Interviewer: A methionine on a helix near the target's C-terminus offers a binder a long, flexible, nonpolar side chain. The target is an HTH gntR-type domain-containing protein from Vagococcus, and the binder is a nanobody, numbered sequentially along its chain.

Target: MFINIDIESDIPVYLQLIYEIKRLIITGSLRQGEFLPSIRNLAGDIGINMHTVNKSYKQLVAEGILVKDTKGFKVGALSKRQMNRTLKKEFNERLRQILIDAAMFNLSYEEFSEWQAKVTEDIMKGND

Starting nanobody: EVQLVESGGGLVQAGGSLRLSCVASGIESQSDFTAWYRQPPGNERDWVATILEPITFSADSVKGRFTVSRDNAKNTLYLQMNSLEPEDTATYYCWDVNSLIWGQGTLVTVSS

In silico complex, binder last:
């Protein structure tokens, strides 16, 4: 399980971890029903504190991505997943900023589509 | 119940062509985000190509040689592979991002 965290980023580490886990799921590297490492083990492996990992795992449970049972945290059954109300609101706020910049800088439909394609390619590659 | 079944793999000489198919069953034409990955013998799985309709894109190593496409009426994803090289030898898997399901894989062997 390969997770990239940038300590120097303005993005909070717990949020980076959330999106790295989501990326592993949407690229098929982390499968439905698969257990994640324990909070202690993951914190040690990637060099971040246990509180940060716990915060990320709990938020992923609240979003319906992970399920906690007696053995730990695992990827839930996600074939019919939907965003909860909180995530929809946060998504809309991020999208609003993106669309304002697109209009501010006169991005054409073709330019915006090219950006989407480039970013999607980077996600699906799974580089690091 | 969703299933992906790949087919079209086999043995081919370098410079040859193959077309792989991935047929989805149990999906109601919702799949607009699908990909091909490959796993060379003894190596990690590599991304090959993705279709996020109507946009397609491919890894640099196959760009110009491989084309991904989809026939929505048949719920079938295709990978047209031209100018095959021995380095293209791998098990090829389709991956559906919408349903989060892997296919079983189809083996492609390219001999020199």
């Amino acid at each position: 399980m390969f997770i990239n965290i940038d300590i120097e980023s303005d993005i909070p580490v717990y949020l980076q971890l959330i999106y790295e886990i989501k990326r592993l799921i949407i690229t098929g590297s982390l499968r439905q029903g698969e257990f994640l490492p324990s909070i202690r083990n993951l914190a040690g492996d990637i060099g971040i504190n246990m509180h940060t990992v716990n915060k990320s795992y709990k938020q992923l449970v609240a979003e319906g991505i992970l399920v906690k049972d007696t053995k730990g945290f695992k990827v839930g059954a996600l074939s019919k997943r939907q965003m909860n109300r909180t995530l929809k609101k946060e998504f809309n706020e991020r999208l609003r900023q993106i669309l304002i910049d697109a209009a501010m800088f006169n991005l054409s439909y073709e330019e915006f589509s090219e950006w989407q394609a480039k970013v999607t390619e980077d996600i699906m590659k799974g580089n690091d | 119940e969703v299933q992906l079944v790949e087919s079209g793999g086999g043995l081919v000489q370098a410079g040859g062509s193959l077309r792989l198919s991935c047929v989805a069953s149990g999906i109601e034409s919702q799949s607009d985000f699908t990909a091909w990955y490959r796993q060379p013998p003894g190596n990690e799985r590599d991304w090959v190509a993705t279709i996020l309709e109507p946009i397609t894109f491919s890894a640099d190593s196959v760009k110009g040689r491989f084309t991904v496409s989809r026939d929505n009426a048949k719920n079938t994803l295709y990978l047209q592979m031209n100018s095959l090289e021995p380095e293209d030898t791998a098990t090829y898997y389709c991956w559906d991002v919408n349903s989060l399901i892997w296919g079983q894989g189809t083996l492609v062997t390219v001999s020199s």

How do they meet?

Designer: That methionine, target M124, touches binder F33, Y37, W47 and V97. CDR2 lies along the same helix, while CDR3 reaches target I25 to G28, Q32, L78 and R81. All these structures, and all the changes in binding, are computed by a model rather than measured.

Interviewer: How does N98D/L100F alter the interaction? In CDR3, N98 has a backbone hydrogen bond to target R81, and L100 has one to Q32 while resting against I25, L78 and R81.

Designer: It is predicted to be greatly diminished, with no reliable pose. Phenylalanine may crowd the leucine's niche, but the mutations can't be separated.

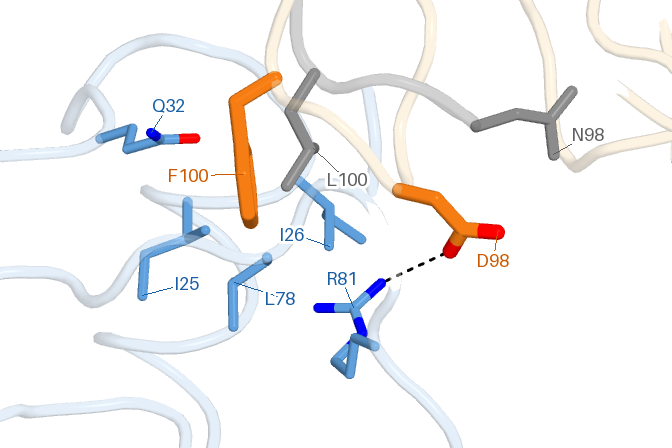
N98D/L100F near target I25, I26, Q32, L78 and R81, with old side chains gray, new ones orange and target residues blue. These views use one predicted model apiece and draw its polar contacts as dashes; the discussion ignores those that don't recur across predictions.

Interviewer: Should F57Y go into affinity maturation? F57, in CDR2, lies against target A117, T120 and E121.

Designer: It's optional, as predicted binding hardly moves. Tyrosine keeps A117 and T120 but loses E121, and its hydroxyl brings no evident benefit. The start remains the working design.

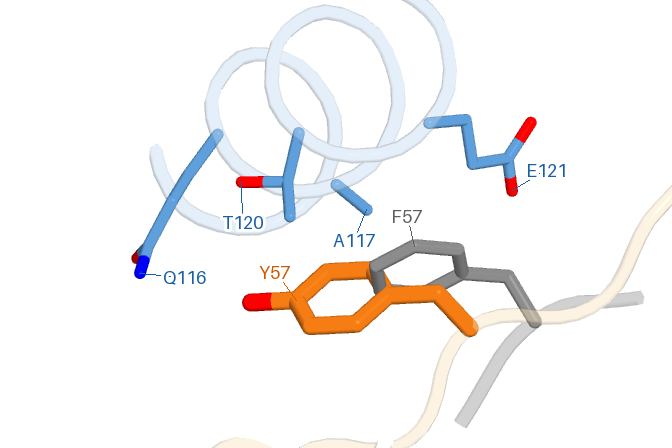
F57Y beside target Q116, A117, T120 and E121.

Interviewer: Does F33E/L52I disrupt association? F33, in CDR1, covers target T120 and M124, while L52, in CDR2, grazes Q116 and T120.

Designer: Yes, severely, in the model, which finds no dependable arrangement. Burying a charge against methionine is a plausible cause.

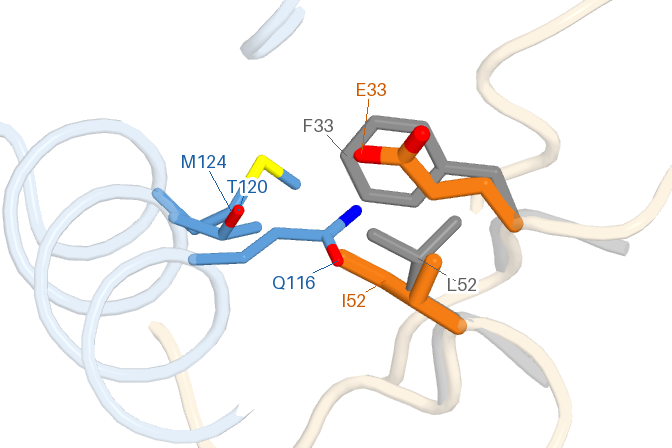
F33E/L52I overlaid on the working design's pose, with target Q116, T120 and M124.

Interviewer: What is expected of F57Y/V97K? Besides the ring on the helix, this changes CDR3's V97, which touches target M124 and hydrogen-bonds through the backbone to R81.

Designer: Predicted binding is much weaker, and no convincing pose emerges. F57Y alone is neutral, so suspicion falls on lysine, long and positive between a methionine and an arginine.

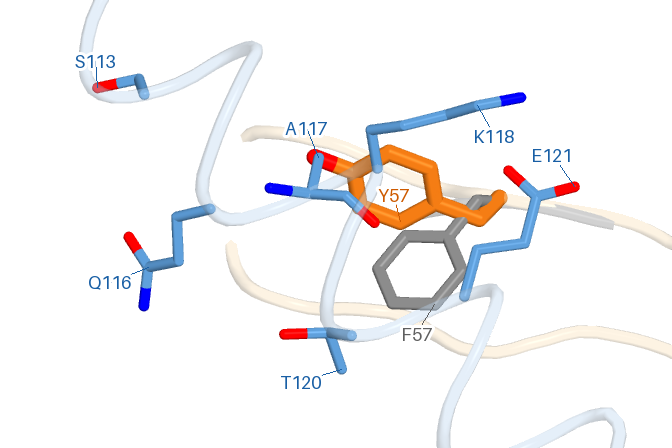
F57Y overlaid on the working design's pose, with target S113, Q116, A117, K118, T120 and E121.

Interviewer: Is A35K/W95Y an improvement? A35, in CDR1, skims target M124. W95, in CDR3, spans I26, T27 and G28 and hydrogen-bonds to the I26 backbone.

Designer: No, it's a large predicted step backward, without a trustworthy pose. Lysine may not fit beside M124, or tyrosine may fail to replace tryptophan's broad ring and hydrogen bond.

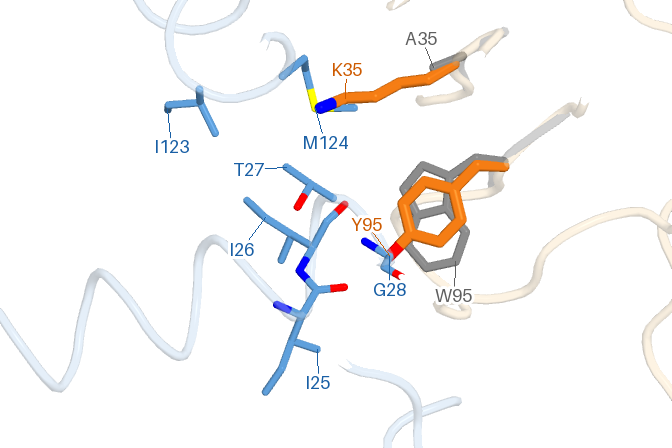
A35K/W95Y overlaid on the working design's pose, with target I25, I26, T27, G28, I123 and M124.

Interviewer: What does F33I/L52V do? Again, F33 sits on target T120 and M124, and L52 brushes Q116 and T120.

Designer: Predicted binding falls sharply, and the binder can't be placed with confidence. Both replacements are nonpolar, so shape may matter, perhaps the flat ring at 33.

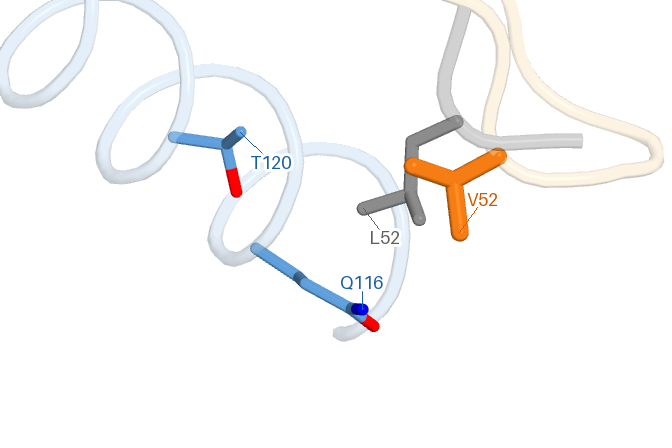
L52V near target Q116 and T120.

Interviewer: Is F57V worth taking forward, given the ring's contacts with target A117, T120 and E121?

Designer: Yes, it's predicted to boost binding and becomes the working design. Valine keeps A117 and E121. Binder K63 gains a salt bridge to E121, T50 meets M124, and Y37 moves its hydrogen bond from the M124 backbone to that of T27. The smaller side chain may let its neighbors settle closer.

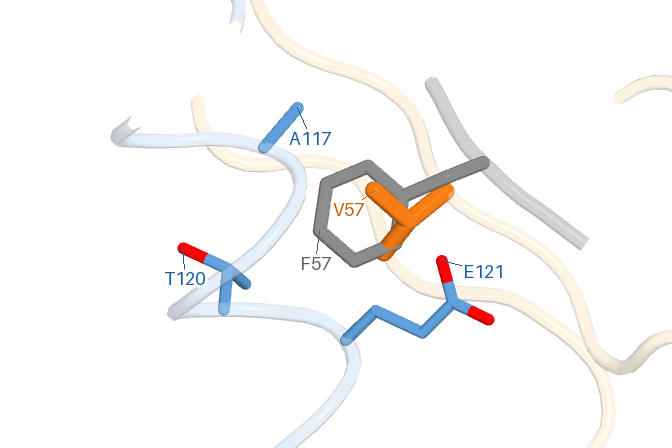
F57V against target A117, T120 and E121.

Interviewer: Does T50S/I55N disturb association? In CDR2, T50 touches target M124, and I55 lies along S113, Q116 and A117.

Designer: Yes, the modelled association weakens. Serine scarcely reaches M124, and asparagine trades the packing for a hydrogen bond to Q116, which apparently doesn't repay the lost nonpolar contact.

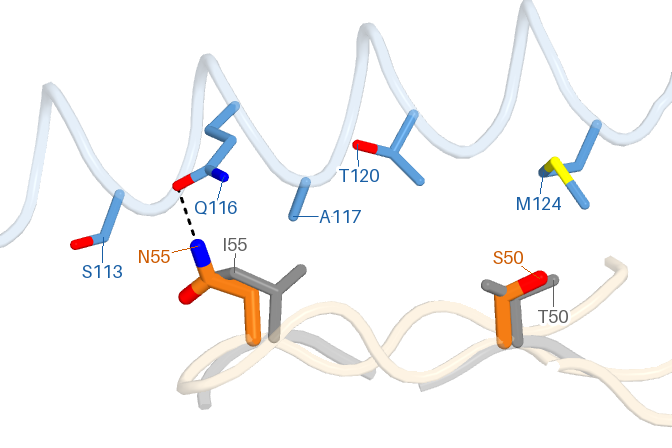
T50S/I55N with target S113, Q116, A117, T120 and M124.

Interviewer: What is the outlook for F33Y/L52I? F33 now rests on target M124, with L52 at the fringe of Q116 and T120.

Designer: Binding is expected to stay about the same, so neither is kept. Tyrosine holds M124 and isoleucine gains T120. That suggests a ring suits 33, and that glutamate was the trouble in F33E/L52I.

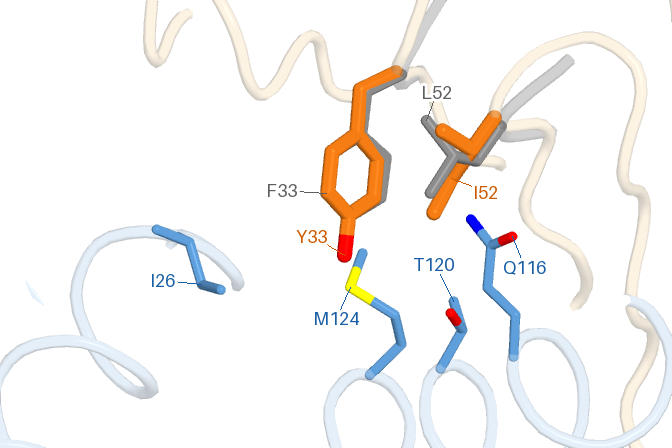
F33Y/L52I with target I26, Q116, T120 and M124.

Interviewer: Does W95L/N98D beat the working design? W95 covers target I26 to G28 and bonds to the I26 backbone, and N98 has its backbone bond to R81.

Designer: No, it's predicted to be far worse, with no credible pose. Leucine can't donate tryptophan's hydrogen bond, though N98D also appears in an earlier steep loss, so either could be responsible.

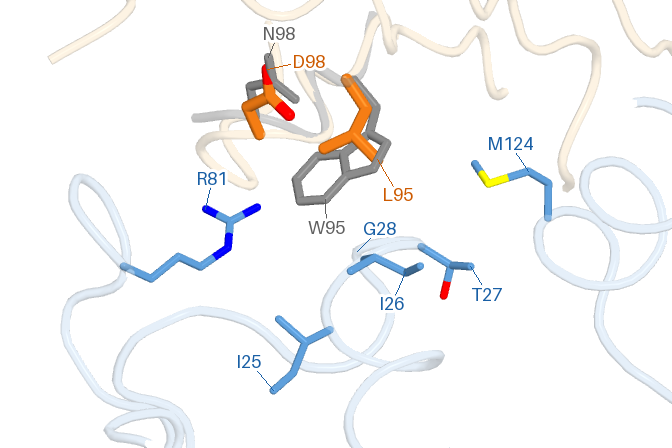
W95L/N98D overlaid on the working design's pose, with target I25, I26, T27, G28, R81 and M124.

Interviewer: How does T50V/P54D affect the interaction? T50 contacts target M124, and P54, in CDR2, only brushes Y109.

Designer: The computed interaction is enhanced, and both join the working design. Valine stays on M124, while aspartate has no lasting target contact. Binder V57 picks up T120, and D60 forms a salt bridge with K125. A small shift in CDR2 could explain this, but neither mutation can be credited alone.

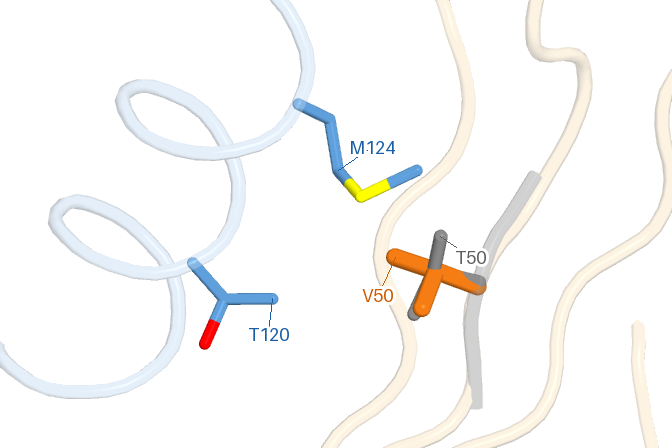
T50V beside target T120 and M124.

Interviewer: Should S58Y be included? S58, in CDR2, only just reaches target E121.

Designer: No, it's predicted to undermine binding. Tyrosine finds no stable partner on the target, and the contacts don't explain the loss.

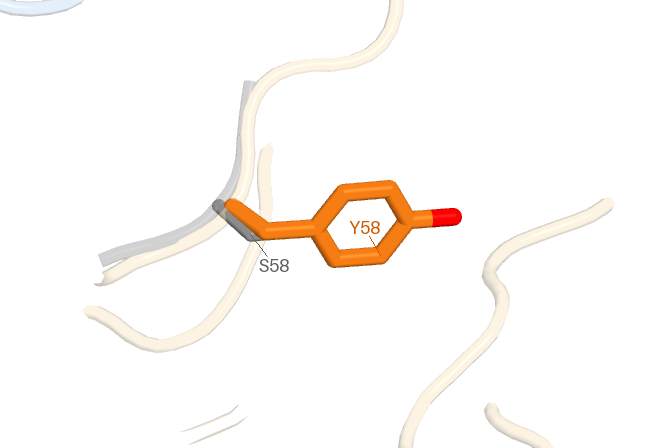
S58Y, with no target residue close enough to draw.

Interviewer: Does V57Y/S99A interfere with association? V57 touches target A117, T120 and E121, and S99, in CDR3, grazes Q32.

Designer: Yes, the predicted loss is large. Tyrosine gives up E121, and binder I55 loses Q116 and A117, while alanine still grazes Q32. Restoring a ring probably displaces CDR2, though S99A may contribute.

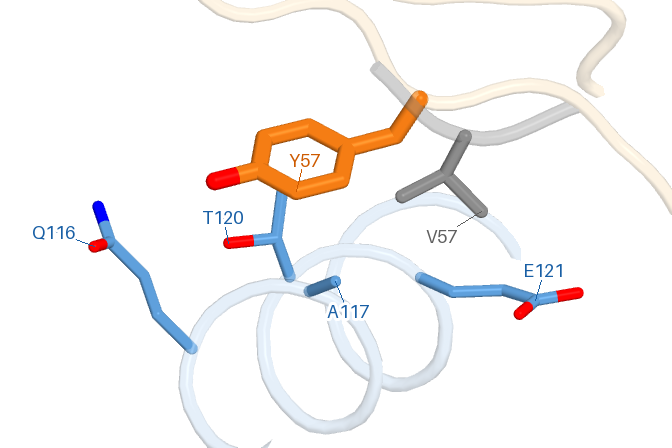
V57Y with target Q116, A117, T120 and E121.

Interviewer: What do you expect from S58T/S99E, where the serines lightly touch target E121 and Q32, respectively?

Designer: Modelled binding is much the same, so they're left out. Threonine makes no consistent contact, and glutamate stays at the edge of Q32. Binder F33 loses M124 and K63 loses its salt bridge, so neither contact seems indispensable.

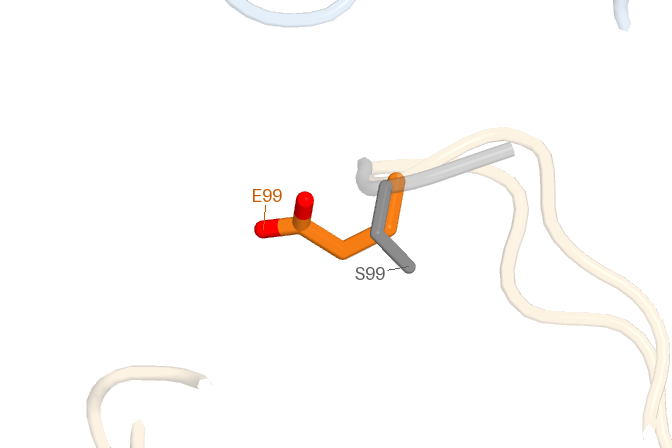
S99E, with no target residue near enough to show.

Interviewer: Is I55V/V97S an advance? I55 spans target S113, Q116 and A117, while V97 now leans on I26 and retains its backbone bond to R81.

Designer: No, it's a predicted step back. Valine loses S113, and serine keeps the bond but loses I26. Each removes nonpolar surface, so either may account for it.

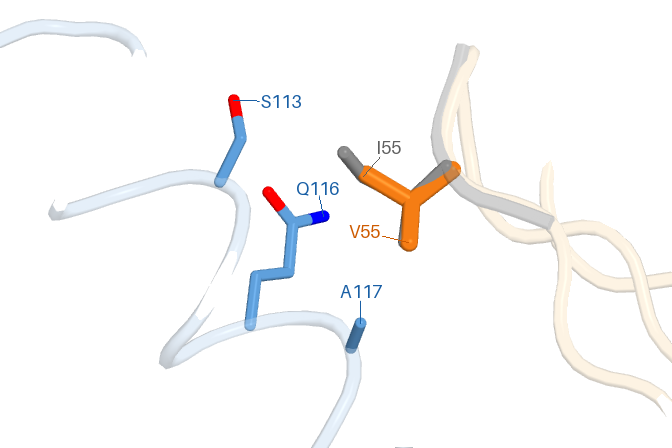
I55V along target S113, Q116 and A117.

Interviewer: How does V50T/N98T change things? V50 sits against target M124, and N98 bonds to R81 through the backbone.

Designer: The modelled interaction is essentially unaltered, so the working design stands. Both contacts survive, although binder V57 loses T120. Threonine resembles valine in shape, which may be enough at 50.

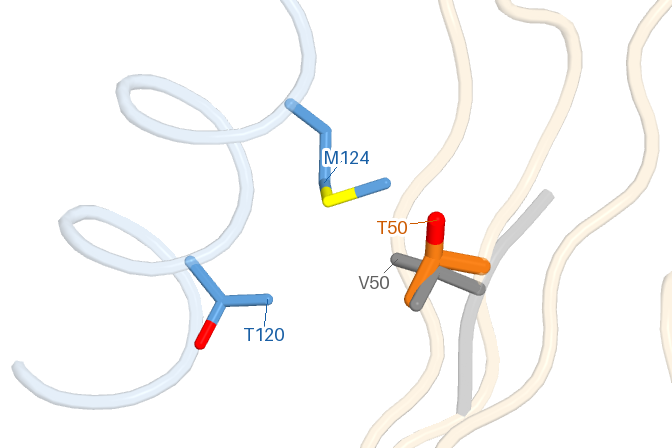
V50T next to target T120 and M124.

Interviewer: Does N98S alone, at that backbone bond to target R81, merit a place?

Designer: It's optional and isn't kept, since predicted binding is unaffected. The bond persists, presumably because it doesn't need asparagine's side chain.

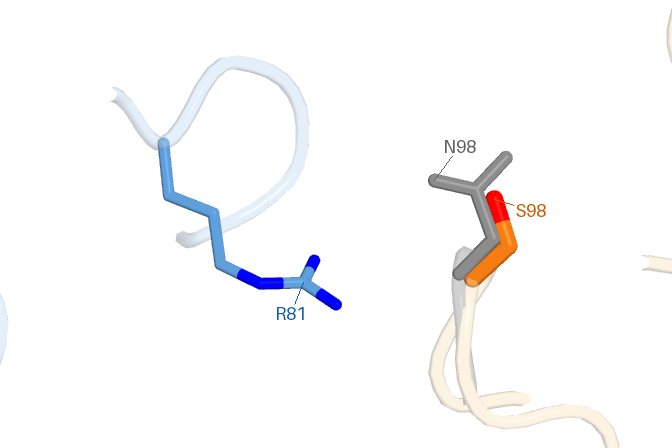
N98S beside target R81.

Interviewer: Does S58A disrupt association, given serine's faint contact with target E121?

Designer: No, computed association is unaffected, and serine stays. Alanine has no regular target contact, so the hydroxyl seems to contribute little.

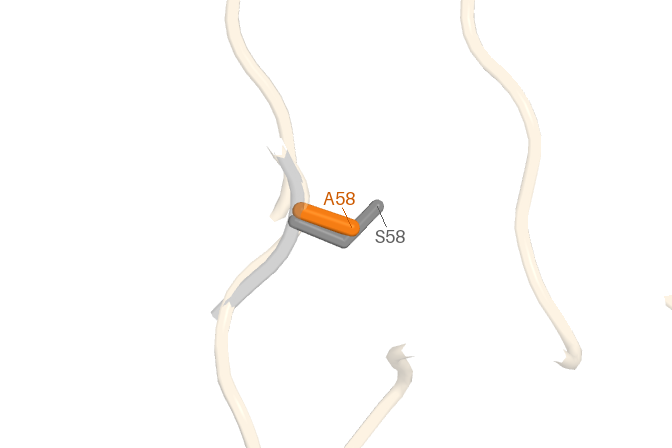
S58A, with no target residue within drawing range.

Interviewer: What is the likely outcome of V50T/S99N? V50 touches target M124, and S99 skirts Q32.

Designer: Binding is predicted to improve, and both are kept. Threonine holds M124, and asparagine still only skirts Q32. Binder Y37 regains its hydrogen bond to the M124 backbone, while V57 loses T120 and D60 loses its salt bridge. The neutral V50T/N98T result hints at S99N, but the contacts don't clearly explain the gain.

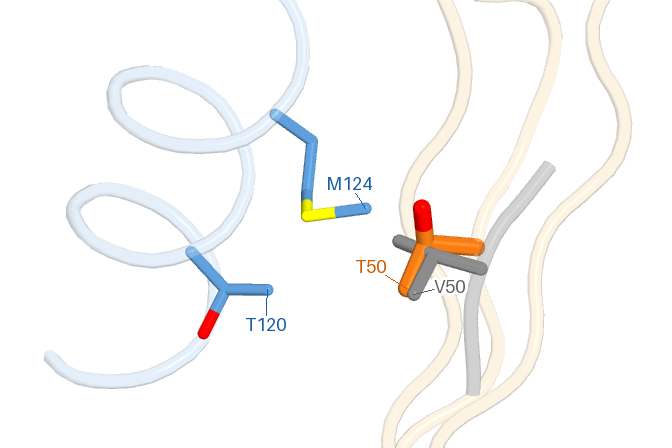
V50T with target T120 and M124.

Interviewer: Which design is best overall?

Designer: That one, which differs from the start by P54D/F57V/S99N, with position 50 back to its original threonine. It is predicted to bind far better than the start, with moderate confidence in the interface.

Final nanobody: EVQLVESGGGLVQAGGSLRLSCVASGIESQSDFTAWYRQPPGNERDWVATILEDITVSADSVKGRFTVSRDNAKNTLYLQMNSLEPEDTATYYCWDVNNLIWGQGTLVTVSS

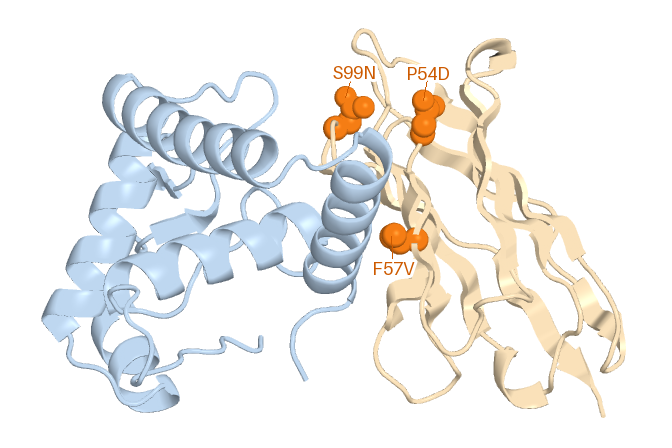
The final complex, with the target pale blue, the binder pale orange and side chains that differ from the start as orange spheres.

Interviewer: So what does this target want from a binder?

Designer: The predictions favor surrounding target M124 with binder Y37, W47, an aromatic ring at 33, and threonine or valine at 50. Along that helix, they favor isoleucine at 55 and a compact valine at 57, with K63 within reach of target E121.

On the other patch, they favor keeping binder W95 and W102 bonded to the backbone of target I26 and G28, V97 against I26, and L100 among I25, Q32, L78 and R81. Binder position 98 accepts asparagine, serine or threonine. The best design also has aspartate at 54 and asparagine at 99, though neither is assessed alone.

They argue against large rings at 57 or 58 and, less certainly because those mutations come in pairs, against charges at 33, 35, 97 or 98, replacing W95, enlarging L100, or trimming nonpolar contact at 55 and 97.